The target is the PqqD family protein of the HPr-rel-A system, from Nitrosomonadaceae.

Target sequence: MSTHSFWQSNNFQTLLIEDWGDEYTVFQPDSGKTHYLNQMSMHILSFLNQHSASVFDISSHLGEQFEQNSDKEFQQNIQKILYHLDALGLIKKVK

Starting antibody Fv, with heavy (HC) and light (LC) chains each numbered sequentially: VH: EVTLKESGPALVKPTQTLTLTCTFSGFSQSKPLNGVGWIRQPPGKALEWLANITALDLKEYNPSLKNRLTISKDTSKNQVVLTMTNMDPVDTATYYCARAYIYGFDVWGQGTMVTVSS VL: DIQMTQSPSSLSASVGDRVTITCLASEDINYALAWYQQKPGKAPKLLIYAASRLQSGVPSRFSGSGSGTDYTLTISSLQPEDFATYYCQQQYKNPYTFGGGTKVEIK

Predicted structure:
Amino acid sequence: MSTHSFWQSNNFQTLLIEDWGDEYTVFQPDSGKTHYLNQMSMHILSFLNQHSASVFDISSHLGEQFEQNSDKEFQQNIQKILYHLDALGLIKKVK
Amino acid sequence: EVTLKESGPALVKPTQTLTLTCTFSGFSQSKPLNGVGWIRQPPGKALEWLANITALDLKEYNPSLKNRLTISKDTSKNQVVLTMTNMDPVDTATYYCARAYIYGFDVWGQGTMVTVSS
Amino acid sequence: DIQMTQSPSSLSASVGDRVTITCLASEDINYALAWYQQKPGKAPKLLIYAASRLQSGVPSRFSGSGSGTDYTLTISSLQPEDFATYYCQQQYKNPYTFGGGTKVEIK
Repeated sequence: MSTHSFWQSNNFQTLLIEDWGDEYTVFQPDSGKTHYLNQMSMHILSFLNQHSASVFDISSHLGEQFEQNSDKEFQQNIQKILYHLDALGLIKKVK
Repeated sequence: EVTLKESGPALVKPTQTLTLTCTFSGFSQSKPLNGVGWIRQPPGKALEWLANITALDLKEYNPSLKNRLTISKDTSKNQVVLTMTNMDPVDTATYYCARAYIYGFDVWGQGTMVTVSS
Repeated sequence: DIQMTQSPSSLSASVGDRVTITCLASEDINYALAWYQQKPGKAPKLLIYAASRLQSGVPSRFSGSGSGTDYTLTISSLQPEDFATYYCQQQYKNPYTFGGGTKVEIK
């Protein structure tokens, strides 16, 4: 699994986002689809709006903020979230 | 209801460090999308963005002022603190804190005027 | 830095007029554009976010449009309380720069 891929939010400014407490609904005008994101996924999405970042960068920053070790298991969980957000079209790889 | 209020000195001498505190209520800075930013406005002039801090303690600074600014948060007190070193008379302005939410500063404090003079 | 050029810098208008203010970004900001209203001695008030989205509590006579580098704030029928200075701001890239402002005055 490559930690050298960099990610960035895709058209974040066009999303319609509602906060439902435990979850967020995200309407994507380009696709016409509504997605449900938990708080961790939403944190990652908003972080990537401001920065291009690798799984390592994201894992390190979130580990500090949520008092978690940035070990392989945590990085793997972050990578799964990144793949999911990419599949939804909410993020993209950046060279 | 979301509110923010700035506090700090009204008068600062040149070279001194300015410390401003933003006390807010009505939102949690631990949730995604809730950030706090600082913006200033010199008398009769346009607005200038200074710094932001997010729920993930992500800090952003205006590059023209990066060496002079430090932003931090105290989640237990619902406060965000901005420090600005080496103050100069050109830094005389009204300083605002505001909630950064969904691509804009949607709620602003009333502002605090800071004058820098001998 | 992304430069935000507002025009006009000031205008005079009458109650009931249609007012249009433009904001040009020096590069594509992909709808990351907010509009603020500021009255003398007061903090700015958010009117429009994401280029075209109306903030809660803002009258529907305000609208925003545009894409890429070109954005417009429109007041369809100017009211007495709309005489103020208007600022655009890009939220796309640090530093999050403001336009120079447009002062709307009574004719």

All structures and outcomes here are computed predictions, not laboratory measurements.

## Mutant 1

LC R53, in CDR-L2, hydrogen-bonds to the backbone of target T14 and rests against target L16. What does LC R53→K do?

Result: The modelled interaction gets weaker than in the starting design, which remains the reference. No reliable pose emerges. Lysine keeps the charge, so arginine's broad, hydrogen-bonding guanidinium group may be what matters.

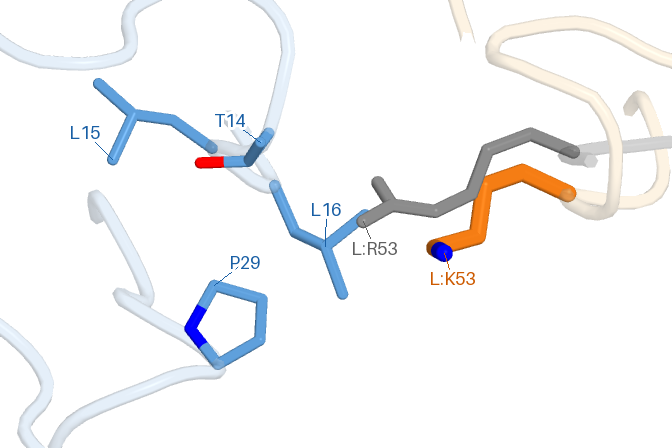
LC R53→K is shown with target T14, L16 and P29, the old side chain gray, the new one orange and target residues blue. These views use one predicted model apiece and draw its polar contacts as dashes; the discussion ignores those that don't recur across predictions.

## Mutant 2

HC D57, in CDR-H2, grazes target H61 and Q65. How does the charge reversal HC D57→K fare?

Result: It underperforms in silico. The binding geometry is uncertain, and the faint original contacts do not explain the loss.

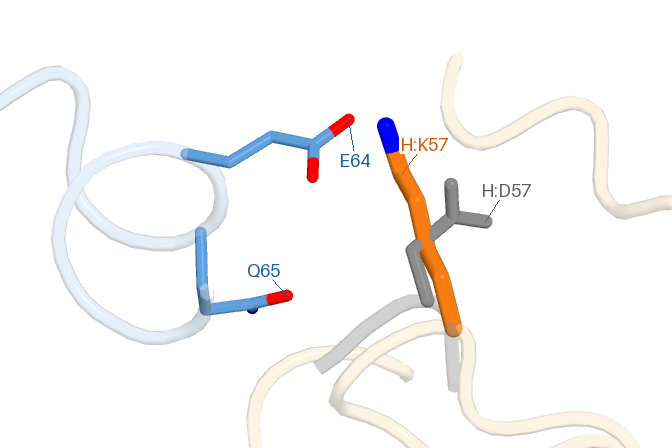
HC D57→K appears beside target E64 and Q65.

## Mutant 3

HC L56, in CDR-H2, nestles among target H43, F47, H61, L62, Q65 and F66, while LC A50 brushes target Q13. What follows from HC L56→V with LC A50→T?

Result: This mutant is a poorer predicted binder and cannot be placed with confidence. Valine may be too short for this helical patch, though either edit could be responsible.

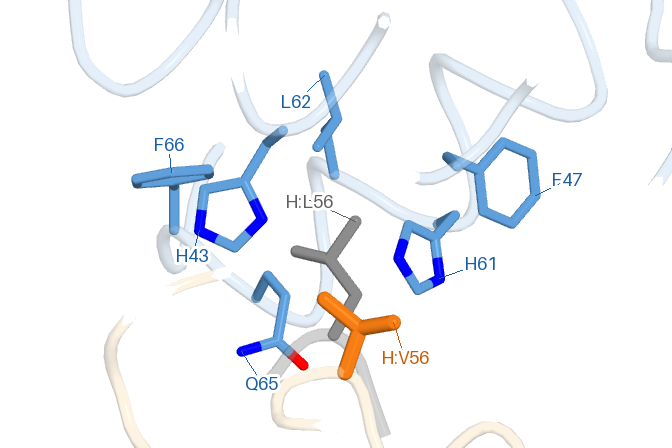
HC L56→V is drawn among target H43, F47, L62 and Q65.

## Mutant 4

LC K93, in CDR-L3, has no lasting target contact. What if LC K93→V accompanies HC L56→F in that same helical patch?

Result: The pair is predicted to diminish binding. A rigid ring may fit less well than leucine, but there is no dependable pose and neither edit is isolated.

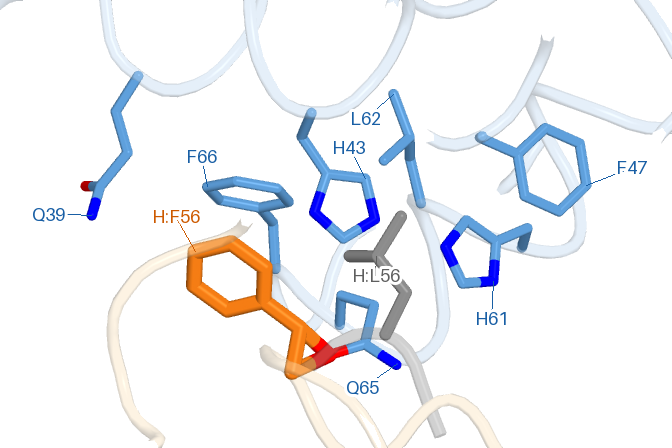
HC L56→F is shown with target H43, F47, H61 and Q65.

## Mutant 5

How does LC R53→W affect the site where arginine meets target T14 and L16?

Result: The mutant is expected to be a weaker binder, and its placement is unresolved. Neither lysine's charge nor tryptophan's flat surface substitutes for arginine, which perhaps suits the site by offering both.

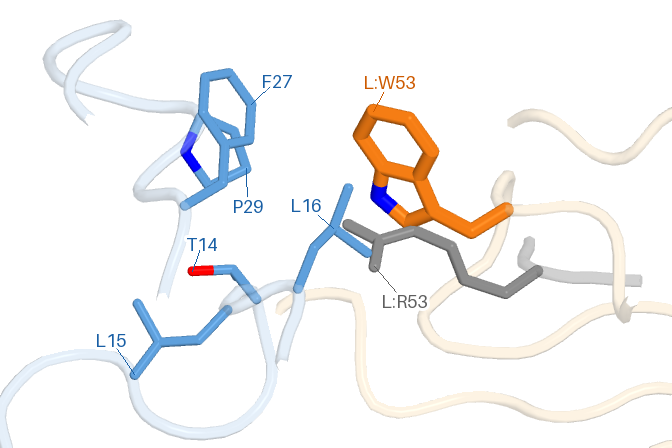
LC R53→W appears with target T14, L16, F27 and P29.

## Mutant 6

HC E60, in CDR-H2, hydrogen-bonds to target Q50. What is the effect of HC E60→Q?

Result: Predicted binding weakens, and no trustworthy pose is found. Glutamine is similar in size, but the charged carboxylate may accept a better hydrogen bond from the target's amide.

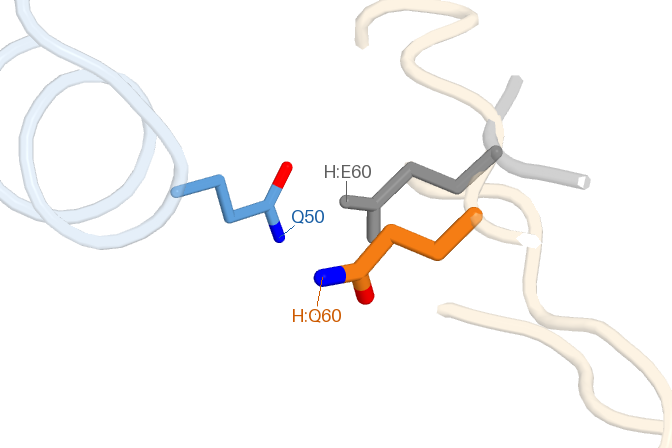
HC E60→Q is drawn beside target Q50.

## Mutant 7

LC N94, in CDR-L3, makes no consistent contact with the target. What happens with LC N94→Y?

Result: The modelled interaction gets stronger, and this mutant becomes the reference. The tyrosine lies against Q50 in a target loop, which also gains hydrogen bonds from LC Y96 and the backbones of LC Q91 and Y92. The larger side chain probably bridges a gap and helps CDR-L3 settle around that glutamine.

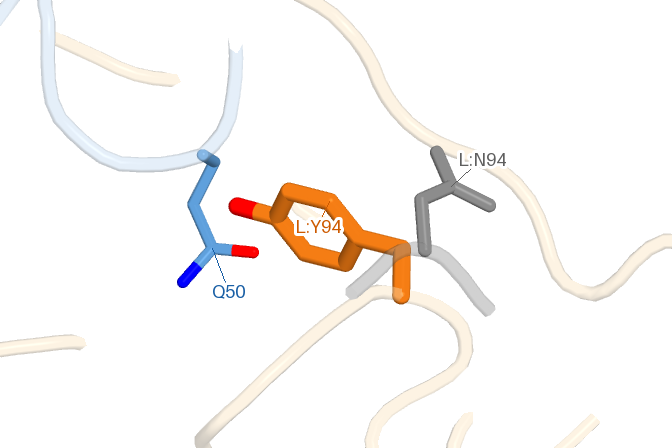
LC N94→Y is shown next to target Q50.

## Mutant 8

HC S30, in CDR-H1, hydrogen-bonds through its backbone to target H43, and HC A55 skims target H43 and Q65. How do HC S30→R and HC A55→P perform together?

Result: They outperform the reference in silico, and both carry forward. Their own contacts stay much the same, while the HC Q29 backbone gains a hydrogen bond to target Q65. Proline may stiffen CDR-H2, or arginine may shift CDR-H1, but their contributions cannot be separated.

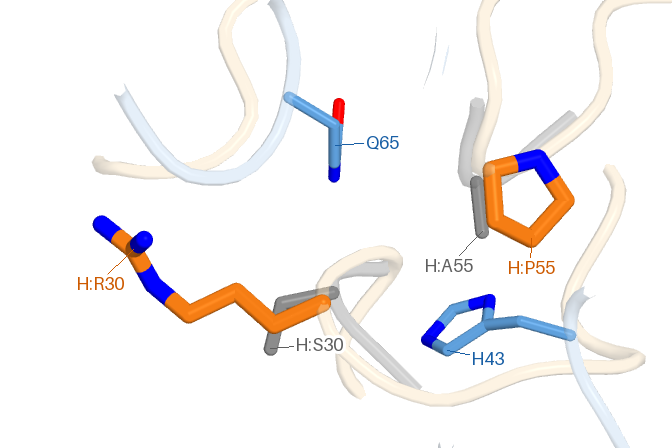
HC S30→R and HC A55→P appear with target H43 and Q65.

## Mutant 9

HC L56 now sits against target H43, F47, L62 and Q65, while LC Y96 touches and hydrogen-bonds to target Q50. What comes of HC L56→W with LC Y96→T?

Result: This is a far poorer predicted binder. Tryptophan retains only target F47, and threonine has no steady partner. HC Q29, P32 and L58 also lose their contacts with target Q65, Q39 and F47, respectively. The indole may be too bulky, the threonine too short, or both.

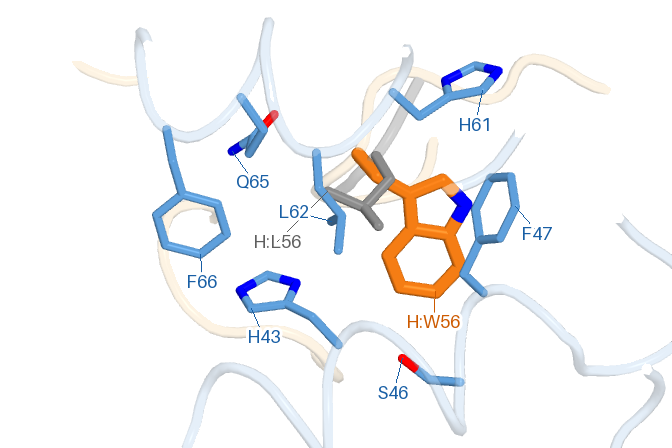
HC L56→W is drawn among target H43, F47, L62 and Q65.

## Mutant 10

HC Y103, in CDR-H3, leans on target Q13 and hydrogen-bonds to the target L15 backbone, while LC Y96 engages target Q50. What do HC Y103→N and LC Y96→W bring?

Result: The pair is predicted to boost binding and joins the reference. Asparagine still touches target Q13 and now bonds to its backbone, while tryptophan keeps both kinds of contact with target Q50. HC L33 gains contact with target I17, and the LC N30 backbone bonds to target Q13, though LC Y92 loses its bond to target Q50. The compact asparagine may let neighboring loops approach more closely, but tryptophan could also contribute.

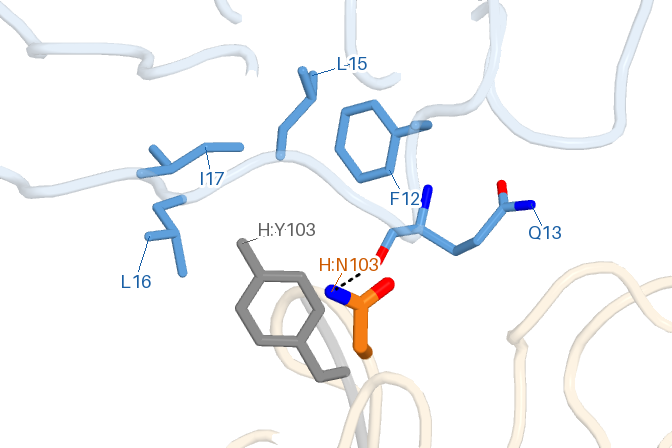
HC Y103→N is shown with target Q13, L15 and I17.

## Mutant 11

The HC R30 backbone now hydrogen-bonds to target H43 and Q65, and the LC Q91 backbone to target Q50. How does HC R30→S with LC Q91→Y compare?

Result: The modelled interaction gets weaker. Tyrosine preserves the bond to target Q50, but serine keeps only the one to target H43. HC L58 leaves target F47, while HC K73 gains a bond to target Q65. Either side chain may influence loop shape, even though the backbone makes the contact.

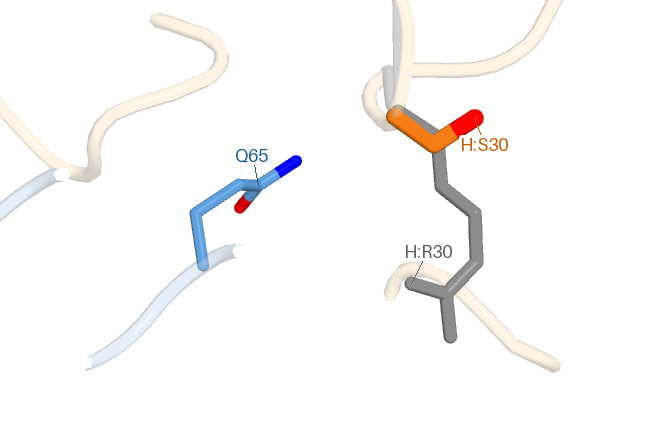
HC R30→S appears beside target Q65.

## Mutant 12

HC L56 occupies its helical patch, and HC Y101, in CDR-H3, only just reaches target D19. What happens with HC L56→F plus HC Y101→H?

Result: A much weaker binder is expected. Phenylalanine adds target S46 and H61 but loses L62, and histidine makes no stable contact. HC R30, P32 and L33 lose contacts with target H43, Q39 and M42, respectively. The ring plausibly displaces CDR-H1, although the histidine may share responsibility.

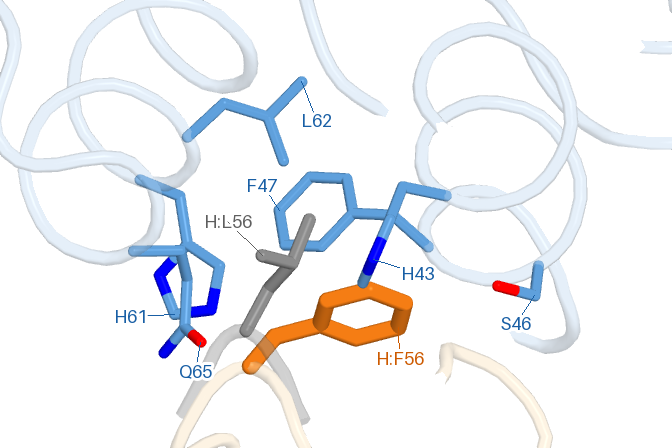
HC L56→F is drawn with target H43, S46, F47, H61 and L62.

## Mutant 13

HC L58, in CDR-H2, lies against target F47 and H51, and HC N103 bonds to the target Q13 backbone. Where do HC L58→I and HC N103→Y lead?

Result: The mutant underperforms in silico. Isoleucine adds target H61, tyrosine bonds to the target L15 backbone again, and HC L33 loses target I17. This fits a preference for asparagine at HC 103, without ruling out a cost from isoleucine's branching.

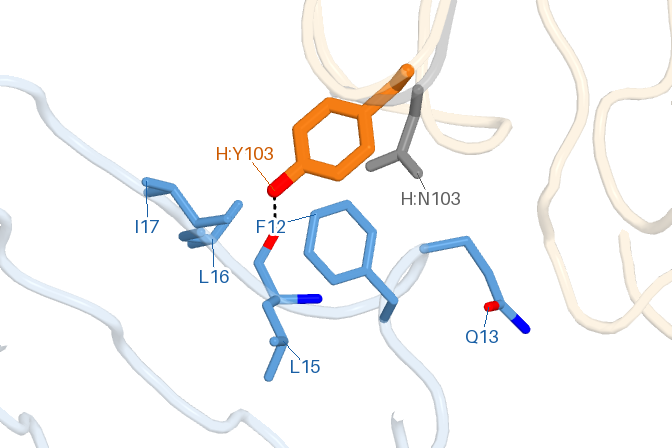
HC N103→Y is shown with target Q13, L15 and I17.

## Mutant 14

HC I102, in CDR-H3, lightly touches target F12 and I17, while LC Y31, in CDR-L1, has no persistent target contact. What about HC I102→L with LC Y31→P?

Result: Predicted binding is about unchanged, so the reference stays. Leucine settles against target I17 and proline against target Q13 and T14, but LC N30 loses its hydrogen bonds to target N11 and Q13. The gains and losses may cancel.

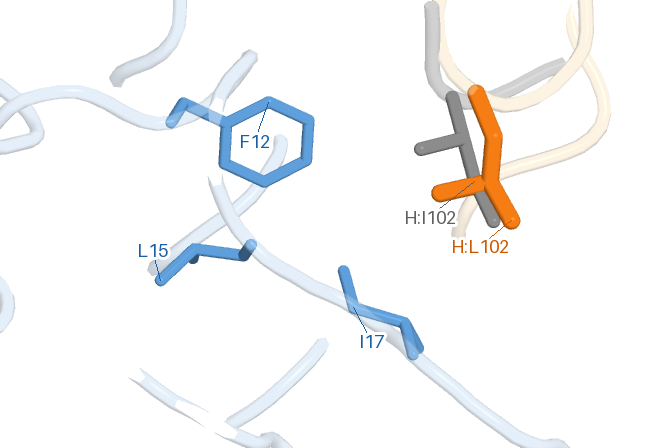
HC I102→L appears with target F12, L15 and I17.

## Mutant 15

LC Y94 rests on target Q50. What does LC Y94→V change?

Result: The edit is predicted to diminish binding and is not kept. Valine scarcely reaches target Q50. HC R30, HC L58 and LC N30 lose contacts, although HC K73 and LC Y92 gain hydrogen bonds. Like asparagine, valine probably lacks the ring's reach and surface.

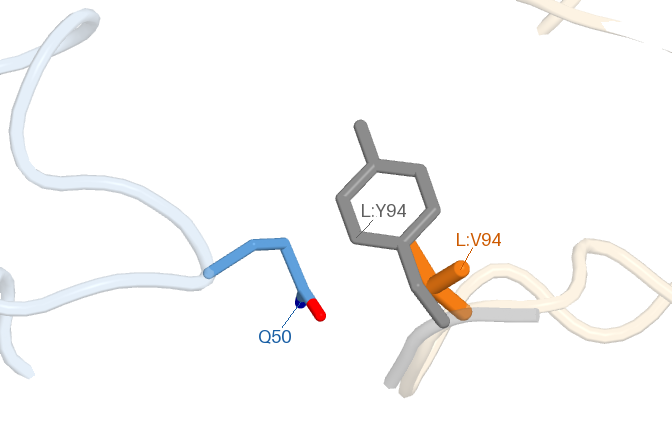
LC Y94→V is drawn beside target Q50.

## What the predictions favor

Mutant 10 is the best of the series and a far better predicted binder than the start, with a confidently modelled interface. It carries HC S30→R, A55→P and Y103→N, with LC N94→Y and Y96→W.

Final sequence: VH: EVTLKESGPALVKPTQTLTLTCTFSGFSQRKPLNGVGWIRQPPGKALEWLANITPLDLKEYNPSLKNRLTISKDTSKNQVVLTMTNMDPVDTATYYCARAYINGFDVWGQGTMVTVSS VL: DIQMTQSPSSLSASVGDRVTITCLASEDINYALAWYQQKPGKAPKLLIYAASRLQSGVPSRFSGSGSGTDYTLTISSLQPEDFATYYCQQQYKYPWTFGGGTKVEIK

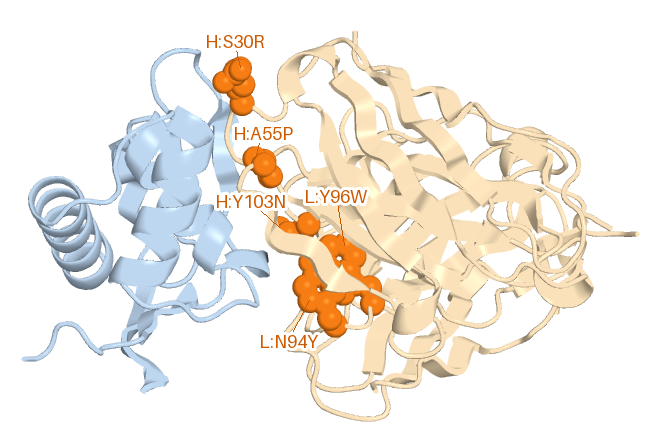
The final complex shows the target in pale blue, the binder in pale orange and side chains that differ from the start as orange spheres.

Against the target's helices, the predictions favor medium-sized aliphatic side chains: HC L56 and L58 around target F47, with HC P32 and L33 at target M42 and the strand residue Y24. HC K31 adds a salt bridge to target D19, and HC R30 and P55 are favored as a pair.

Around target Q50, they favor aromatic residues at LC 94 and 96, with the clearest evidence for LC Y94, and glutamate over glutamine at HC 60. Near target Q13 and L16, they favor arginine at LC 53 and, less certainly, a small hydrogen-bonding asparagine at HC 103.

The predictions argue against short side chains at LC 94, lysine or tryptophan at LC 53, and lysine at HC 57. They also disfavor every mutant that shrinks or enlarges HC L56, though each of those carries a second edit.